The target is a bacterial thioredoxin-dependent peroxiredoxin.

Target sequence: MIQLGEKLPPLALKDQRDQEVKLADFIGKKLAIYFYPKDDTPGCTAQACSIQNGEKTLLKSGIAVIGVSADSTNSHKKFAQKYQLAFPLLSDPEKSVIQAFGVWGSKKFMGKTYDGIHRKSFLFDELGTLIHIIEKPDTKNHAEEIVKIFDNFQ

Starting binder: NEEDEDEDWVSRQLGKVFVRRRKKKGKILIEVYYYDEKDGDWGPPEFTFPSDASVDQIKKEIMKAIGIKDEKKRKNLKKAIIYVMNKPDEDVNQ

Computed backbone of the complex, before any changes:
């Protein structure tokens, strides 16, 4: 699992427009990377819509946000079109970034164990240093949550 | 294309239970999620059934595997499974 004080890994993924996004390209900005289990599910939709609805506040605070899941770029395209999501959704079907951030692991649902993505958000300062991990994101108010946390590190 | 399976999906949410049906290589895939404000969507990855599996077989297997004890959640899960199994693929027919 990536630890507080570590740097953005030199990783790249394609977004919903099939464009390569390098994590290192966000150095110079505050960055929140959030990991979510699956496109177009209730919790993931609430989280994505919170980020999109908070776009102006995030921009004013100098915060870029990207979402990551193991869904395909085509799935991300449909999800983004359905909910008019403008921020990047990164496709990690091989789970290289998901595993580097340590969010792939055992989960339980109604007594059944399976492997999946643990919903977490990673906040990086302008130097690409991990300063905070949100272990249990507030999906409905996620944009506000991110802004509030970055404000506390000023 | 196997990567585009999401195009054939149908979903239903009843309360905090969400069910999604997909098709993959002639098989029926059922995903069950439980929405929670803090923990997000929960569920096994998928249940897989032959294309000719009956709604009753699918319902029985999912209900047995998940083991929900809360009566409201049990009723909602059963209804959501029946719904997604009996609806045509919305994306194909729109």
């Amino acid at each position: 699992m990536i630890q507080l004080g570590e740097k953005l890994p030199p990783l790249a993924l394609k977004d919903q427009r099939d464009q390569e996004v390098k994590l290192a390209d966000f150095i110079g900005k505050k960055l929140a990377i959030y990991f979510y289990p699956k496109d177009d599910t209730p919790g993931c939709t609430a989280q994505a819509c919170s980020i999109q609805n908070g776009e102006k506040t995030l921009l004013k605070s100098g915060i870029a946000v990207i979402g990551v899941s193991a869904d395909s770029t085509n799935s991300h395209k449909k999800f983004a079109q359905k909910y008019q999501l403008a921020f990047p959704l990164l496709s990690d079907p091989e789970k290289s970034v998901i595993q580097a951030f340590g969010v792939w692991g055992s989960k339980k649902f109604m007594g059944k164990t399976y492997d999946g993505i643990h919903r977490k958000s990673f906040l990086f300062d302008e130097l690409g240093t991990l300063i905070h991990i949100i272990e249990k994101p507030d999906t409905k108010n996620h944009a506000e949550e991110i802004v509030k946390i970055f404000d506390n590190f000023q | 294309n196997e990567e585009d399976e999401d195009e054939d999906w149908v979903s239903r949410q009843l309360g905090k239970v969400f069910v999604r049906r997909r098709k993959k290589k002639g098989k029926i895939l059922i995903e069950v999620y439980y929405y929670d404000e803090k923990d997000g969507d929960w569920g096994p990855p998928e249940f897989t059934f032959p294309s000719d599996a009956s709604v009753d077989q699918i319902k029985k297997e999912i209900m047995k595997a998940i083991g929900i004890k809360d009566e409201k959640k049990r009723k909602n899960l059963k209804k959501a499974i029946i719904y997604v199994m009996n609806k045509p693929d919305e994306d194909v027919n729109q």

All structures and binding outcomes here are predictions, with no experimental measurement behind them.

## Variant 1: E31R

E31R ranks worse than the starting binder. Glu31, on the binder's third strand, forms a salt bridge with target Lys38; with arginine, the complex cannot be modelled reliably. Turning attraction into repulsion is the likely cause.

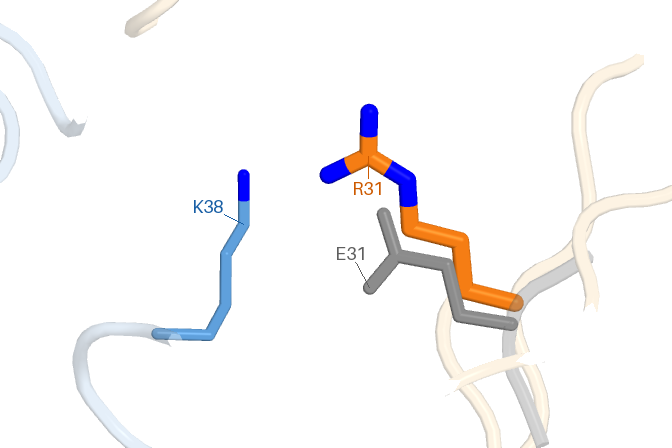
E31R beside target Lys38, with the old side chain gray, the new one orange and target residues blue. Only one of the repeated predictions is pictured each time, with dashes for its possible hydrogen bonds; a bond that most other predictions lack is treated as absent in the text.

## Variant 2: F18W

F18W is predicted to be damaging. Phe18, on the binder's second strand, rests against target Thr41 and Pro42, while tryptophan leaves the binding mode uncertain. The larger ring may not fit this surface.

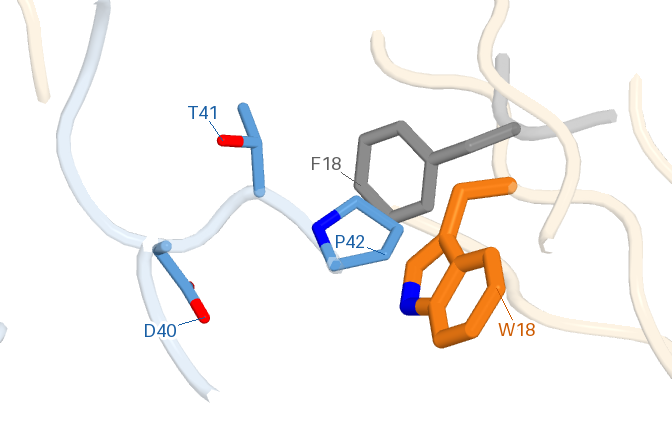
F18W with target Asp40, Thr41 and Pro42.

## Variant 3: E37D/D41S

E37D/D41S is predicted to bind more weakly. In the parent sequence, loop residue Glu37 pairs with target Lys140, and Asp41, on the fourth strand, hydrogen-bonds to target Thr41 and the Gly43 backbone. No dependable complex emerges. Either shorter side chain might fall short of its partners.

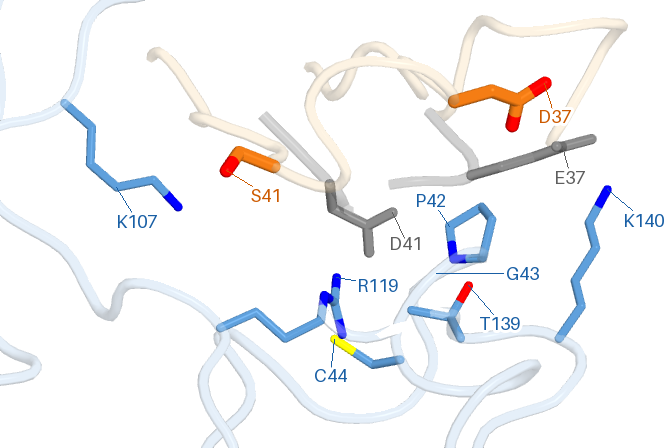
E37D/D41S near target Gly43, Arg119 and Lys140.

## Variant 4: W9E

W9E ranks about level with the parent sequence and is not kept. Binder loop residue Trp9 has no lasting contact with the target. Glutamate sits near the similarly charged target Asp40, apparently at little cost.

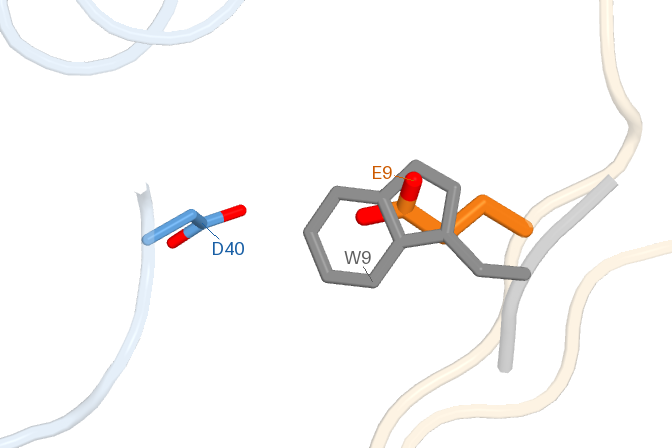
W9E near target Asp40.

## Variant 5: D41S/W42L

D41S/W42L ranks worse. The swaps replace the binder's hydrogen-bonding Asp41 and the neighbouring Trp42 ring, which lies against target Phe109, and the placement becomes unreliable. D41S is common to this variant and variant 3, but is never tested alone, so the blame stays unassigned.

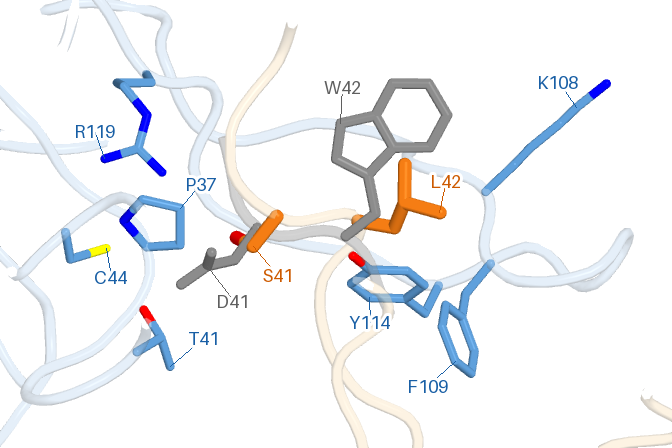
D41S/W42L near target Thr41, Phe109 and Arg119.

## Variant 6: F18N

A weaker binder is predicted for F18N. Small, polar asparagine replaces the ring covering target Thr41 and Pro42, and no convincing arrangement is found. Together with F18W, this suggests the site needs a nonpolar group of about phenylalanine's size.

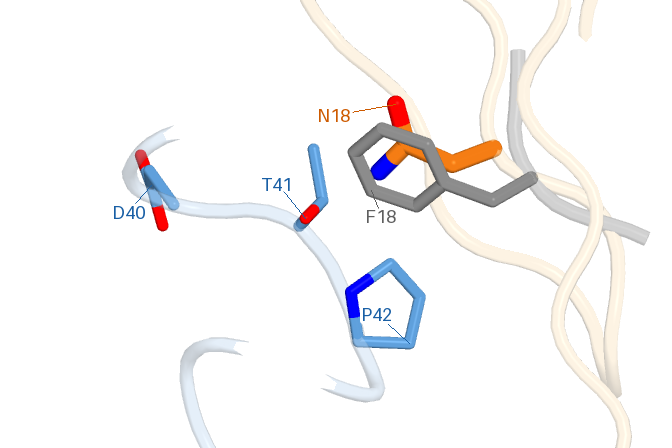
F18N with target Asp40, Thr41 and Pro42.

## Variant 7: P45A

P45A is predicted to be advantageous and enters the parent sequence. Pro45, on the binder's fourth strand, leans on target Tyr114, whereas alanine makes no consistent contact.

The binder shifts: its Tyr33 and Trp42 meet target Pro42, and its Pro44 takes over at Tyr114. Trp42 leaves target Phe109, while binder Arg20 and Gly43 lose hydrogen bonds to the target's Asp39 backbone and Tyr114, respectively. Removing a rigid proline may let the strand settle more favorably.

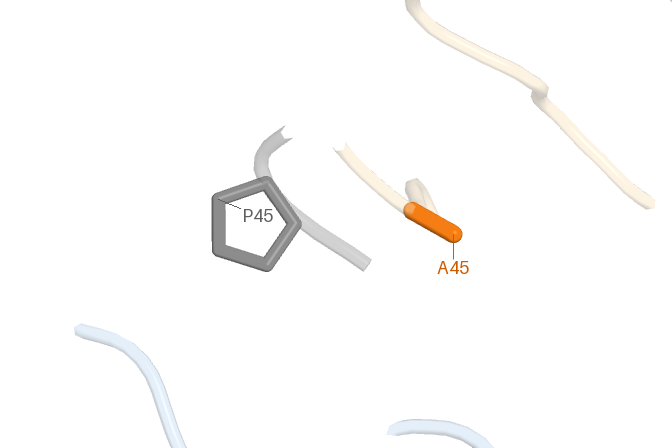
P45A, with the old binder laid onto the new pose and no target residue close enough to draw.

## Variant 8: E31D/I66L

E31D/I66L ranks below the parent sequence. Binder Asp31 keeps the negative charge but loses the salt bridge to target Lys38, probably for lack of reach. On the binder's helix, Leu66 only grazes target Met110, where isoleucine sat snugly. Either loss could matter.

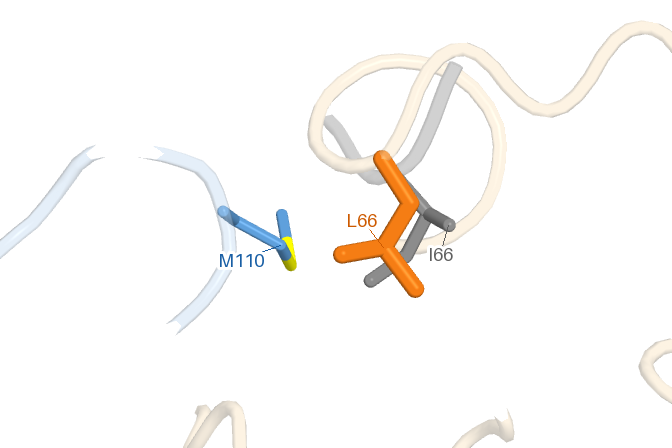
I66L near target Met110, with the old binder laid onto the new pose.

## Variant 9: R20Q

R20Q is predicted to bind far more weakly. Arg20, on the binder's second strand, lies close to another positive charge, target Lys38, yet neutral glutamine yields no trustworthy complex. The parent's contacts do not explain this. Arginine may support the binder's fold or complement nearby target Asp39 and Asp40.

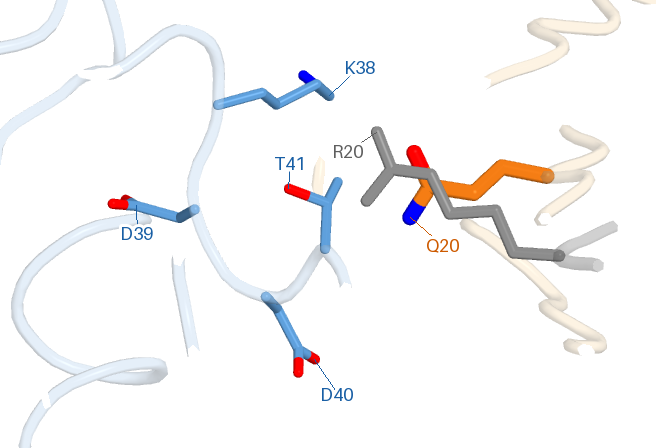
R20Q beside target Lys38, Asp39, Asp40 and Thr41.

## Variant 10: R20D/D36H

R20D/D36H ranks far worse. Binder Asp20 could in principle attract target Lys38, and His36 replaces a third-strand aspartate that only brushes target Phe109, but the docking is unresolved. Given R20Q, losing arginine may be enough to account for the result.

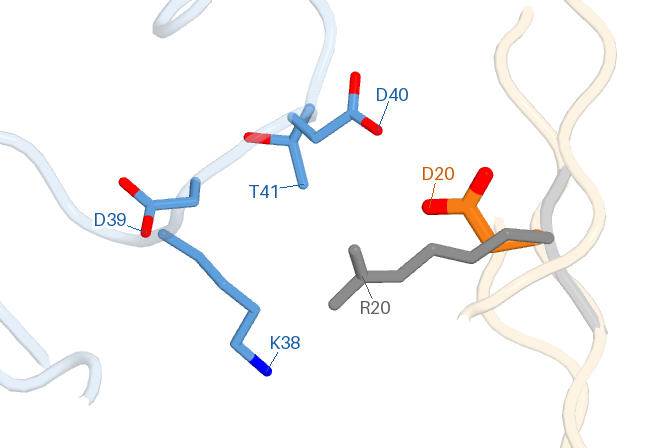
R20D near target Lys38, Asp39 and Asp40, with the variant laid onto the earlier design's pose.

## Variant 11: P44E

P44E is predicted to bind more tightly and is carried forward. Like proline, binder Glu44 lies against target Tyr114. It adds a backbone hydrogen bond to that residue, along with packing and a salt bridge to target Lys38. The gain plausibly comes from the new charge and from a backbone NH, which proline lacks.

Elsewhere, binder Ala45 reaches target Phe109, binder Glu5 gains a backbone hydrogen bond with target Asn74, and binder Ile66 leaves target Met110.

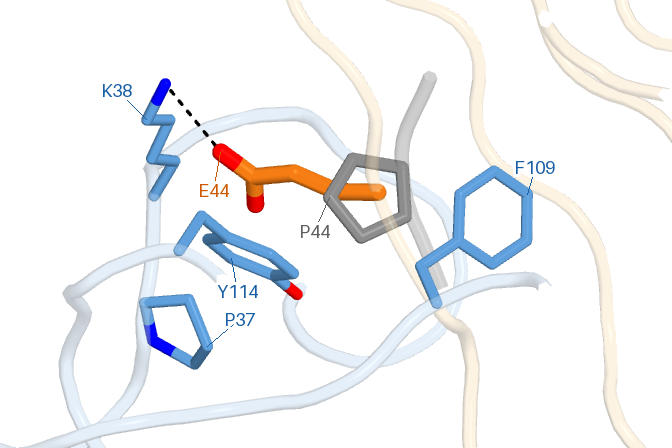
P44E with target Pro37, Lys38, Phe109 and Tyr114.

## Variant 12: W42T

W42T is predicted to be severely damaging. Binder Trp42 covers target Pro42, while threonine merely skims target Arg119, and binder Glu5 loses its bond to target Asn74. Binder Tyr35 gains contact with target Pro42 and Gly43, and binder Glu37 pairs with target Lys140, but these apparently cannot replace the broad ring.

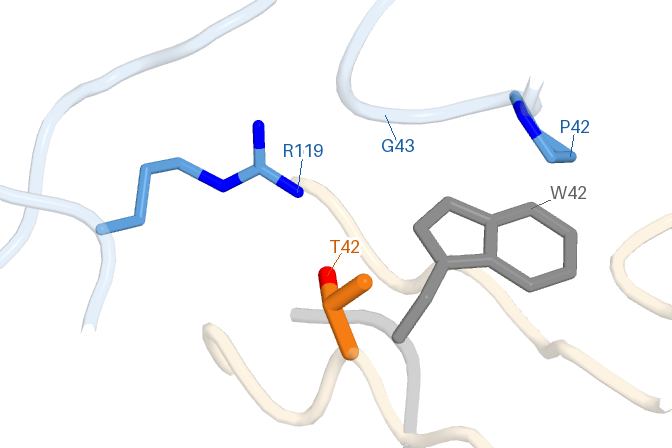
W42T with target Pro42, Gly43 and Arg119.

## Variant 13: E5D/Y33Q

E5D/Y33Q ranks better, and both swaps join the parent sequence. Binder loop residue Glu5 touches target Ser72 and makes backbone hydrogen bonds with Asn74 and Lys78; aspartate holds none of these. On the binder's third strand, Gln33 keeps tyrosine's contact with target Thr41 but gives up Pro42. These losses do not explain the improvement, and neither swap can be credited alone.

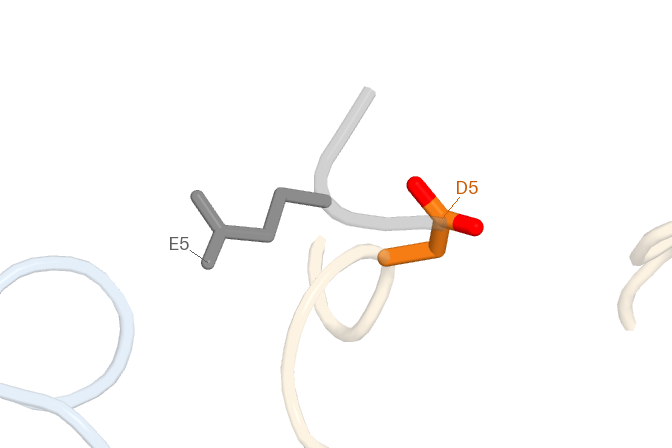
E5D, with the old binder laid onto the new pose and no target residue near enough to show.

## Variant 14: G43L

G43L is predicted to be tolerated, with no real change, and is not retained. Binder Gly43, on the fourth strand, hardly meets target Phe109 and Tyr114. Leucine settles against Phe109, and binder Glu44 presses against target Lys38. There seems to be room for bulk here, but little reward.

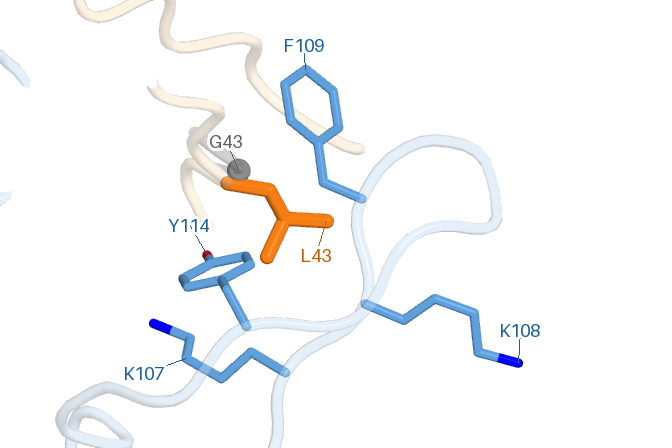
G43L with target Lys107, Lys108, Phe109 and Tyr114.

## Variant 15: Q33N/E44I

Weaker binding is predicted for Q33N/E44I. Binder Asn33 contacts target Pro42 instead of Thr41. Binder Ile44 loses the salt bridge to target Lys38 and only lightly touches Pro37, Phe109 and Tyr114. Losing glutamate is a plausible cause, given P44E, though Q33N may contribute.

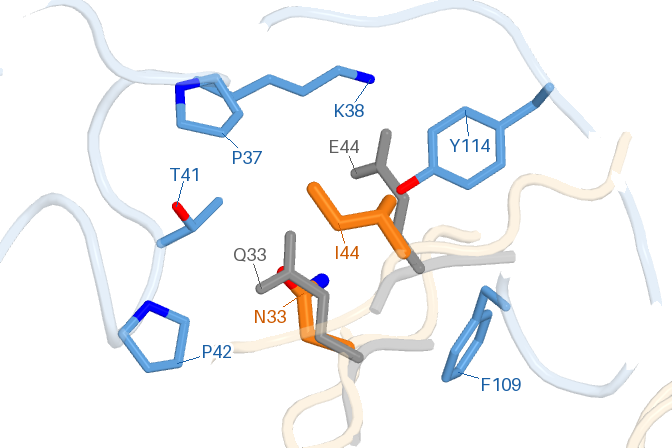
Q33N/E44I with target Lys38, Thr41, Pro42, Phe109 and Tyr114.

## Variant 16: Y34A

Y34A ranks better and is adopted. Tyr34, on the binder's third strand, contacts target Phe109 and Met110; alanine keeps only Phe109. Binder Asp39 gains a backbone hydrogen bond with target Lys136, and binder Glu44 nestles against target Lys38. Less bulk may allow a better fit elsewhere.

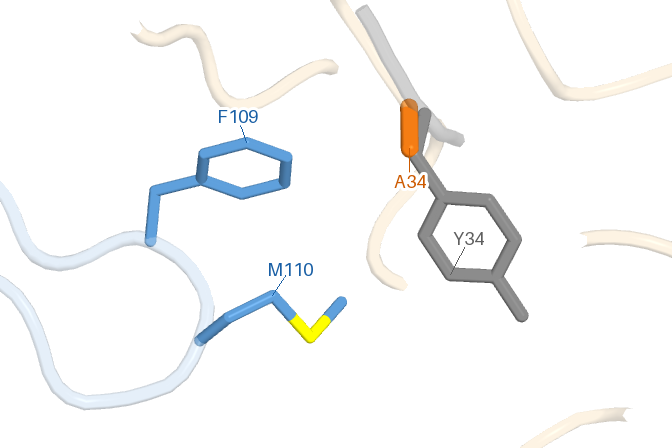
Y34A with target Phe109 and Met110.

## Variant 17: I66L

I66L leaves the ranking essentially unchanged, so the parent sequence stands. Binder Ile66 contacts target Phe109, and leucine reaches both Phe109 and Met110. This tolerance points toward E31D as the liability in variant 8, although the surrounding sequence has since changed.

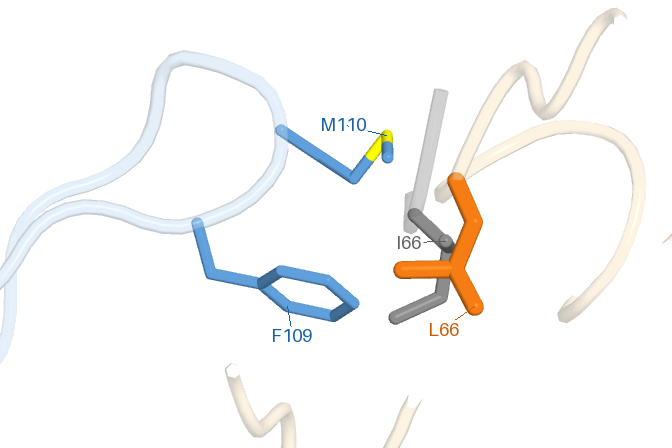
I66L with target Phe109 and Met110.

## The final design

The best design is variant 16, carrying E5D/Y33Q/Y34A/P44E/P45A. It ranks far better than the starting binder, and its interface is predicted with confidence.

Final sequence: NEEDDDEDWVSRQLGKVFVRRRKKKGKILIEVQAYDEKDGDWGEAEFTFPSDASVDQIKKEIMKAIGIKDEKKRKNLKKAIIYVMNKPDEDVNQ

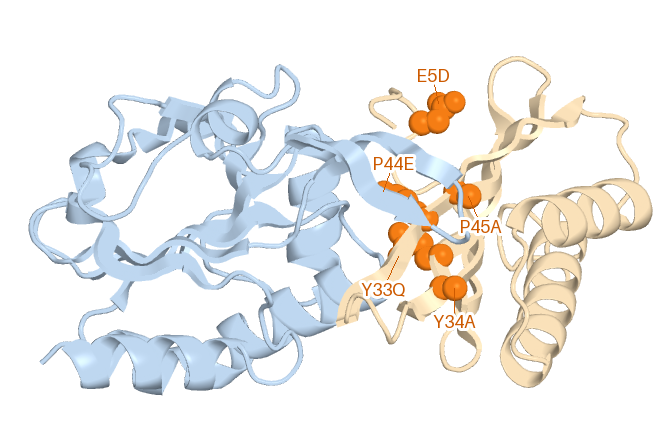
The whole final complex, with the target pale blue, the binder pale orange and side chains that differ from the start as orange spheres.

## What the target wants

The predictions favor long acidic side chains around target Lys38, which forms salt bridges with binder Glu31, Glu44 and Glu46. They also favor keeping binder Arg20, which in the final model again hydrogen-bonds to the target's Asp39 backbone.

Target Thr41 and Pro42 suit aromatic cover from binder Phe18 and Trp42, supported by Gln13 and Gln33. Target Phe109 and Met110 suit small or aliphatic partners: binder Ala34, Ala45, Ile66 and Ile68. Binder Glu44 also supplies packing and a backbone hydrogen bond at target Tyr114.

Other modelled contacts, not tested individually, link binder Asp39 to target Lys136, binder Asp41 to target Arg119, and binder Asp6 and Glu7 to the target helix bearing Asn74 and Lys78.

On the binder, the predictions argue against a positive charge at 31, tryptophan or asparagine at 18, loss of Arg20, a small side chain at 42, and proline at 44 or 45. Extra contact alone, as with leucine at 43 or 66, brings no predicted gain.